# A nanobody against a TNase-like domain protein

The target is a TNase-like domain-containing protein from Abyssogena phaseoliformis symbiont OG214.

Target sequence: MQMRIAGIDTPEIRQKCSKTKFQVIDCGRLSKNYLKQTLQNLPGELLIEPIGIDHYNRVLVRVYKGGVNIGKLMVEVGMAFSYKDTYRKEEELAKEDKSGFWDFYTPPIEPYKWRKKYK

Starting nanobody: QVQLVESGGGLVQAGGSLRLSCAASGSISKIDLMGWYRQAPGKERELVAAILRSGSTYYADSVKGRFTISRDNAKNTVYLQMNSLKPEDTAVYYCNFLNSSLSGGEFTQISYWGKGTPVTVSS

Predicted complex (target, then binder):
């Protein structure tokens, strides 16, 4: 069963971005690694709260670690996009602060645009 | 080297107040999350409160309405104002900073912990 964190959209696993003019990396793997390390490093209980099923039969979940909303955190630190308006303010602050991939020479494009172009 | 230094703990009567602070020594930037955890004897460490860089806050149910977390980004300092203290709040309080950096295309996350500051609430 596949799960998707509600309210965010992360770069696809093969989606590229340019950290510097000469350094291209996998922004999807970057975001996945951030999620993994955050779940390992934050103390407290992992809570996965199912809230629905999307059109592709993926379970939509909210993920908390020790009470911290992980999806919201990922947007705030520049490791995910807001899905629609869910975390729009947090995304705007991350861009202004140049957090995460917003500090890159070429940040990833919106994942839904990437999916339309390459999938 | 980054070290976290807590202060403000001590002995207080039930109903009283304490203000904890925790500051980072050394150079650290763009801290993702600052938090306070506590551990009473014989119990597991639990979240008390956390605050994100955006100002978003999280509180354990047991402290909501009594405790307030805040941060000063210019000083890399987190505060916990503890009001209406109860004997059940007795614990060692630890601050935690979650920091992230990207080097060589690899993501590195570091969780910094203070040594803890004891808080005792007498009846």
């Amino acid at each position: 069963m596949q799960m998707r964190i509600a309210g965010i959209d992360t770069p696809e696993i093969r989606q590229k971005c340019s950290k510097t003019k000469f350094q291209v990396i996998d922004c999807g793997r970057l975001s996945k690694n951030y999620l993994k390390q955050t779940l390992q490093n934050l103390p407290g209980e992992l809570l996965i709260e199912p809230i629905g099923i999307d059109h592709y039969n993926r379970v939509l979940v909210r993920v908390y670690k020790g009470g911290v909303n992980i999806g919201k955190l990922m947007v705030e630190v520049g490791m995910a996009f807001s899905y629609k308006d869910t975390y729009r303010k947090e995304e705007e602050l991350a861009k202004e602060d140049k957090s995460g991939f917003w500090d890159f020479y070429t940040p990833p494009i919106e994942p839904y645009k990437w999916r339309k172009k390459y999938k | 080297q980054v070290q976290l230094v807590e202060s403000g703990g001590g002995l207080v009567q039930a109903g009283g107040s304490l203000r904890l602070s925790c500051a980072a020594s050394g150079s650290i930037s763009k801290i993702d999350l600052m938090g306070w955890y506590r551990q009473a004897p014989g119990k597991e460490r639990e979240l008390v409160a956390a605050i994100l860089r955006s100002g978003s806050t999280y509180y354990a149910d047991s402290v909501k309405g009594r405790f307030t977390i805040s941060r000063d980004n210019a000083k890399n300092t987190v505060y916990l104002q503890m009001n209406s203290l109860k004997p059940e709040d007795t614990a060692v309080y630890y601050c935690n900073f979650l920091n992230s950096s990207l080097s060589g295309g690899e993501f590195t996350q570091i969780s910094y912990w203070g040594k803890g500051t004891p808080v005792t609430v007498s009846s």

All structures, and all judgments of whether binding rises, falls or holds, are computed rather than measured. Numbering is sequential along each chain, not an antibody scheme, and residues are the binder's unless marked as the target's.

CDR3 lies along the target helix bearing L30, Y34 and Q37. CDR1 and CDR2 reach the target's E76, V77 and D97, while framework Y37 and W113 rest on target P43. Each design modifies the template, the best binder so far.

## 1. D32V, S100W, L102Q

In CDR1, D32 hydrogen-bonds to target Y34, which S100 grazes; L102 lies against target K19 and F104. Carrying these swaps, the binder is predicted to bind far worse than the template. The hydrogen bond and the target F104 contact disappear, and W100 adds little, so several losses may combine.

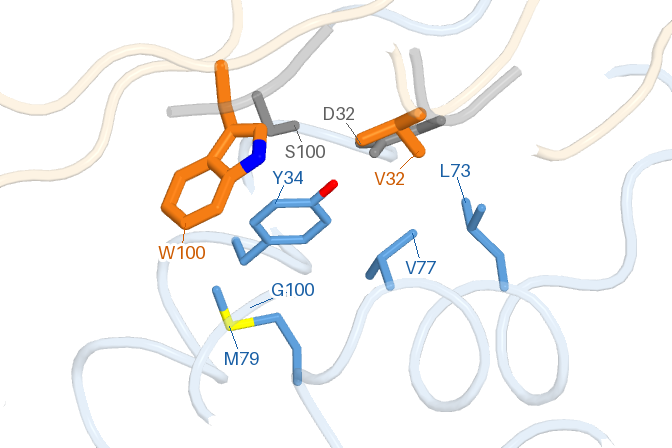
D32V and S100W near target Y34, V77 and G100, with old side chains gray, new ones orange and target residues blue. The close-ups each come from a single predicted structure, whose polar contacts are dashed; the discussion ignores those that don't recur across predictions.

## 2. D32E, Y58T, T108S

D32 bonds to target Y34, Y58 in CDR2 covers target V68 and N69, and T108 brushes target Q37. Engineered into the template, these swaps are expected to preserve binding. The longer E32 keeps the bond, and T58 settles against target G67. The template stays.

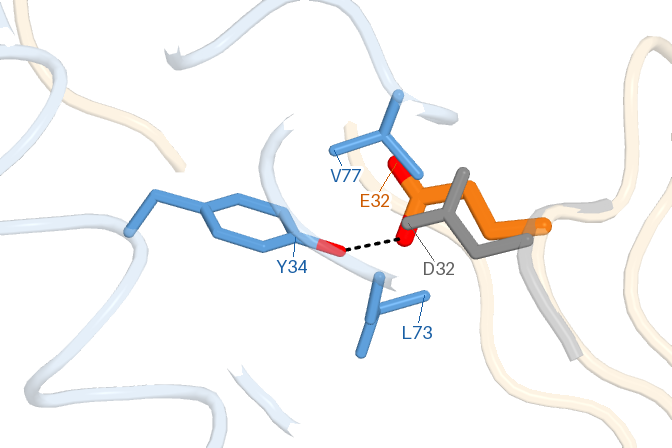
D32E beside target Y34, L73 and V77.

## 3. L33Q, R53D, S56D, G105Y

L33 touches target V68, R53 forms a salt bridge with target D97, S56 bonds to target K72 and E76, and G105 skims target Q23 and I25. In this variant, predicted binding is far weaker, with no reliable pose. Two new carboxylates near the target's acidic E76 and D97 may be repelled.

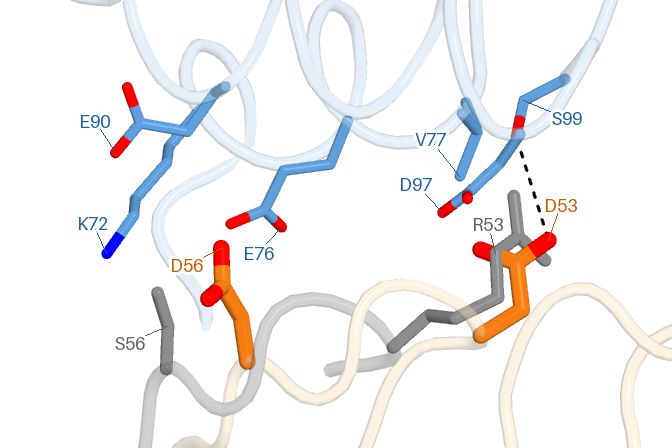
S56D and R53D near target K72, E76 and D97.

## 4. S100T, F107Y, Q109R

In CDR3, S100 grazes target Y34, F107 nestles against target L30, Y34 and M79, and Q109 hydrogen-bonds to target T38 and N41. Our model estimates that the swaps greatly diminish binding. No trustworthy pose emerges, leaving the cause unresolved.

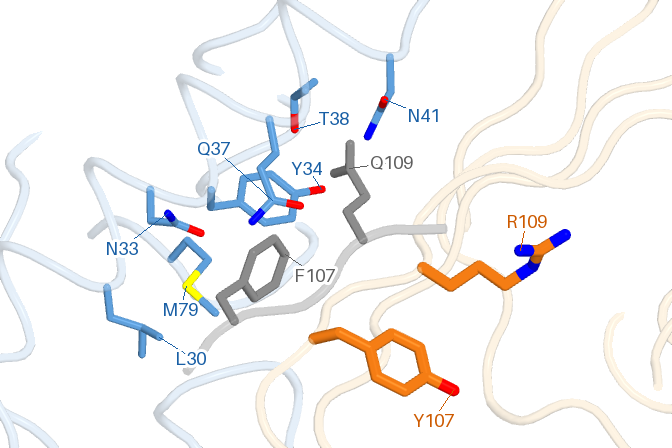
F107Y and Q109R, laid onto the earlier design's pose, near target Y34, T38 and M79.

## 5. K30R, Y58W, S100T, G104T

K30 bonds to the backbone of target D97 and K98, and Y58 covers target V68 and N69; S100 and G104 are peripheral. This binder is likely looser than the template. R30 makes neither bond and W58 shifts to target G67, either of which could contribute.

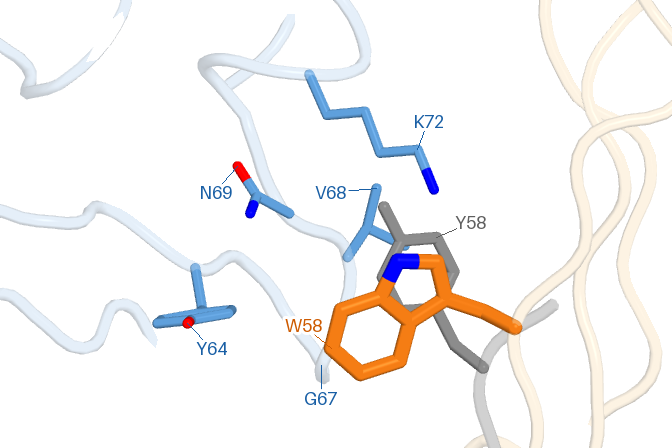
Y58W near target G67, V68 and N69.

## 6. L98F, F107R, T108I

L98 meets target L42, F107 occupies the target's L30/Y34/M79 patch, and T108 brushes target Q37. With these swaps, predicted binding is far worse, and no dependable pose is found. Placing a charged arginine on that hydrophobic patch is a plausible cause.

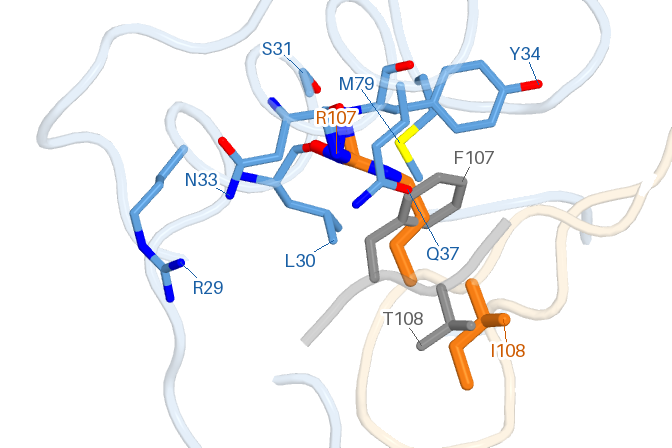
F107R and T108I near target L30, Y34, Q37 and M79.

## 7. A50H, L102F, S111N

A50 in CDR2 has no steady contact, L102 touches target K19 and F104, and S111 just reaches target N41. Together the swaps are predicted to tighten binding, and this becomes the template. H50 and N111 bond to the backbone of target G66 and N41 respectively, while F102 adds target I25 and L30. All three larger side chains seem to bridge gaps, outweighing the loss of R53's salt bridge.

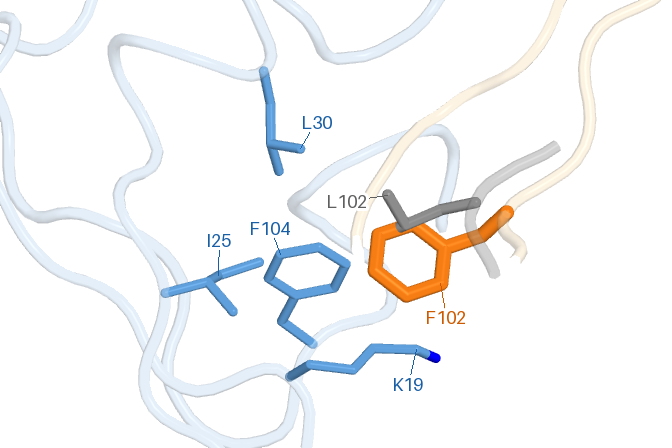
L102F among target K19, I25, L30 and F104.

## 8. R53G, F107W

R53 bonds to target S99, and F107 now contacts target L30, M79, G100 and F104. Modelled binding is weaker than the template's. G53 retains only a backbone bond to target E76, and W107 loses target F104. The missing arginine or the bulkier ring could be responsible.

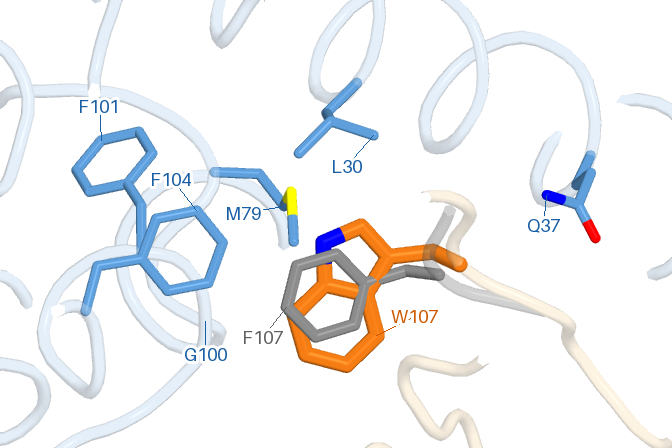
F107W near target L30, M79, G100 and F104.

## 9. R53T, L98K, F107S

R53 bonds to target S99, L98 meets target L42, and F107 fills its hydrophobic patch. Our model estimates a large drop in binding. The pose shifts, K98 finds no steady partner, and S107 keeps only target L30 from the patch. Removing two nonpolar side chains probably hurts.

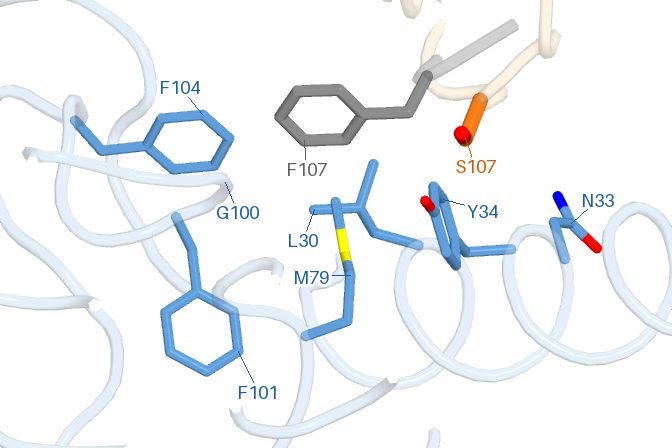
F107S near target L30, M79 and F104.

## 10. S56Q, F107T, Q109N

S56 bonds to target K72, F107 sits on its patch, and Q109 spans target Y34 to N41. The variant is likely much looser than the template. T107 bonds to the backbone of target L30 but leaves target M79, N109 falls short of target N41, and Q56 loses its bond. A new hydrogen bond apparently cannot offset these losses.

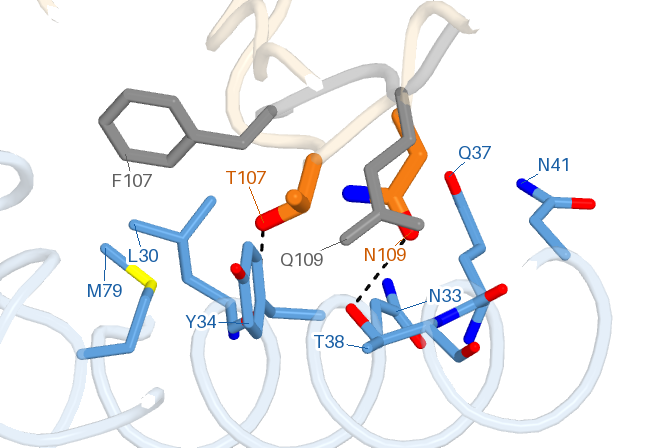
F107T and Q109N near target L30, Y34, T38 and N41.

## 11. L98F, F107Y

L98 rests on target L42, and F107 on target L30, M79, G100 and F104. Carrying both swaps, the binder is predicted to bind like the template, which stays. F98 keeps its partner, and Y107 covers target L30, Y34 and M79. Tolerance of tyrosine here points to Q109R or S100T in design 4, although that template differed.

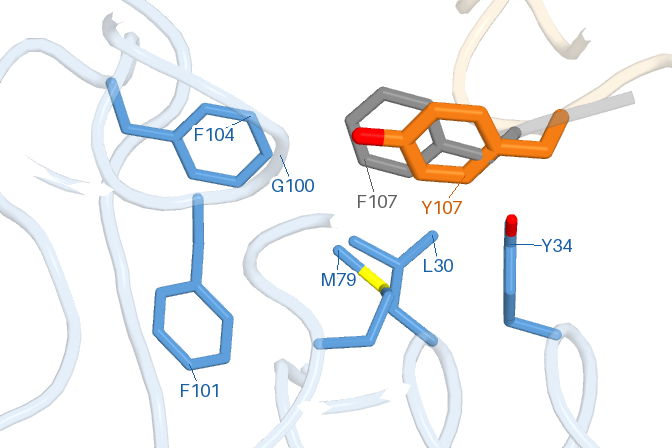
F107Y against target L30, Y34 and M79.

## 12. D32I, F107Y

D32 bonds to target Y34 and touches target V77; F107 occupies its patch. These swaps are expected to preserve binding, so the template is unchanged. Y107 sits as in design 11, and I32 contacts target L73 and V77. Hydrophobic packing seems able to replace the hydrogen bond, so its loss alone is unlikely to explain design 1.

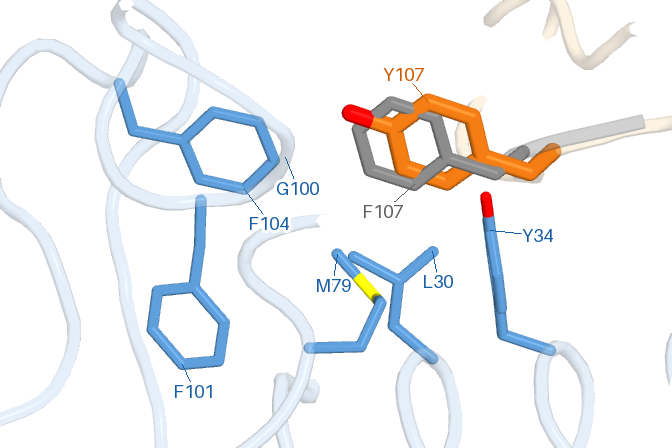
F107Y beside target L30, Y34 and M79.

## 13. S54L, T108I

S54 in CDR2 hydrogen-bonds to target E76, and T108 brushes target Q37. Predicted binding is stronger, and both swaps join the template. L54 keeps a backbone bond to target E76 and extends to target K89, E90 and L93, while I108 remains peripheral. The likelier source of the gain is leucine covering target L93 and the nonpolar stems of its charged neighbors.

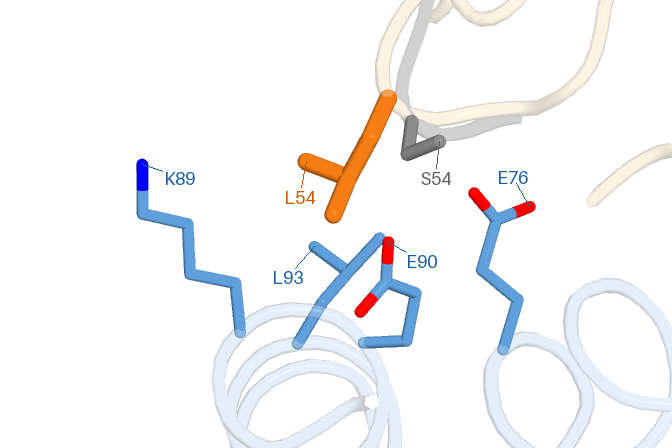
S54L among target E76, K89, E90 and L93.

## 14. K30R, D32I, L52T, Q109L

K30 bonds to the backbone of target D97, D32 to target Y34, and Q109 to target T38 and N41; L52 touches target K72 and L73. Our model estimates that the swaps boost binding, making this the template. R30 adds a salt bridge to target D97, R53 regains its own, and T52 bonds to target E76. I32 and L109 both press on target Y34. Pairing the acids while covering the aromatic ring may explain the gain, and K30R looks less suspect in design 5.

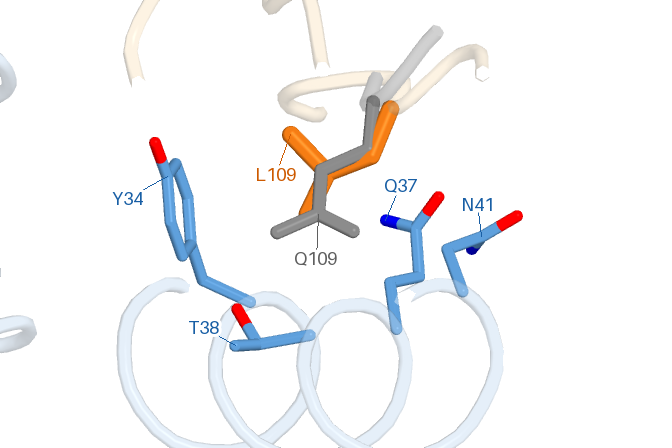
Q109L along target Y34, Q37, T38 and N41.

## 15. R30I, L54N, L98G, S100T

R30 pairs with target D97, L54 covers target L93 and A94, L98 meets target L42, and S100 grazes target Y34. This binder is likely far looser than the template. N54 and T100 gain hydrogen bonds to target E90 and Y34 respectively, probably too little to repay a lost salt bridge and the packing of two leucines.

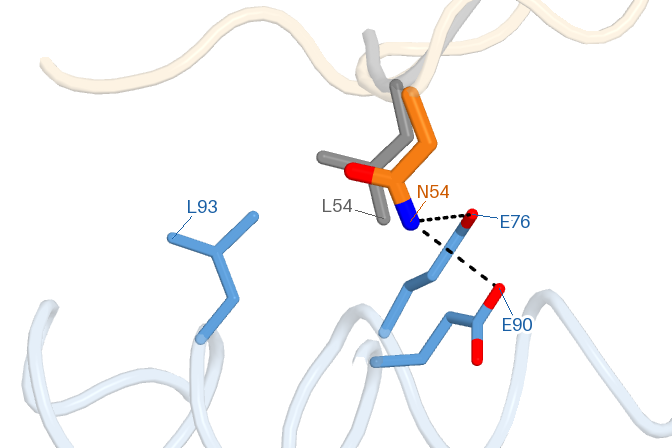
L54N near target E76, E90 and L93, with the old binder laid onto the new pose.

## What this target wants

Design 14 is the best overall, predicted to bind far better than the start through a confidently modelled interface. It carries K30R, D32I, A50H, L52T, S54L, L102F, T108I, Q109L and S111N.

Final sequence: QVQLVESGGGLVQAGGSLRLSCAASGSISRIILMGWYRQAPGKERELVAHITRLGSTYYADSVKGRFTISRDNAKNTVYLQMNSLKPEDTAVYYCNFLNSSFSGGEFILINYWGKGTPVTVSS

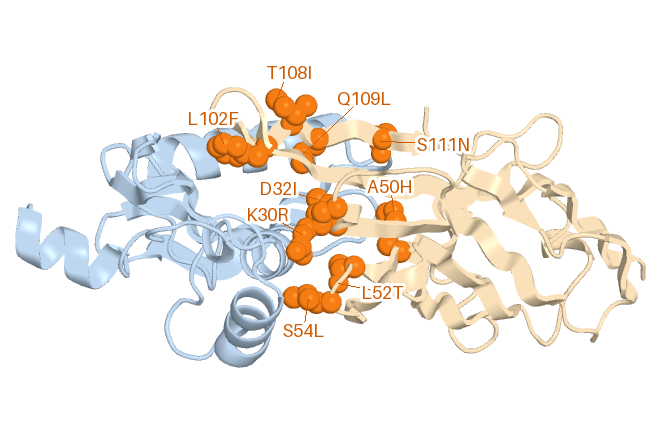
The final complex, target pale blue and binder pale orange, with side chains that differ from the start as orange spheres.

The predictions favor phenylalanine at 107 over target L30 and M79, with tyrosine tolerated on the later template. They favor nonpolar side chains at 54 on target L93, at 98 on target L42 and at 102 near target I25. Positions 32 and 109 accept polar residues, but the best design puts hydrophobic ones against target Y34.

Around the target's acids, the predictions favor arginines at 30 and 53 for D97 and small hydroxyls at 52 and 56 for E76. H50 and N111 supply bonds to the target backbone.

They disfavor small or charged residues at 107, lysine or glycine at 98, and acids at 53 and 56. Every design that replaced R53 or enlarged S100 also fared worse in the model. Because swaps always came in groups, each single-position preference remains an inference.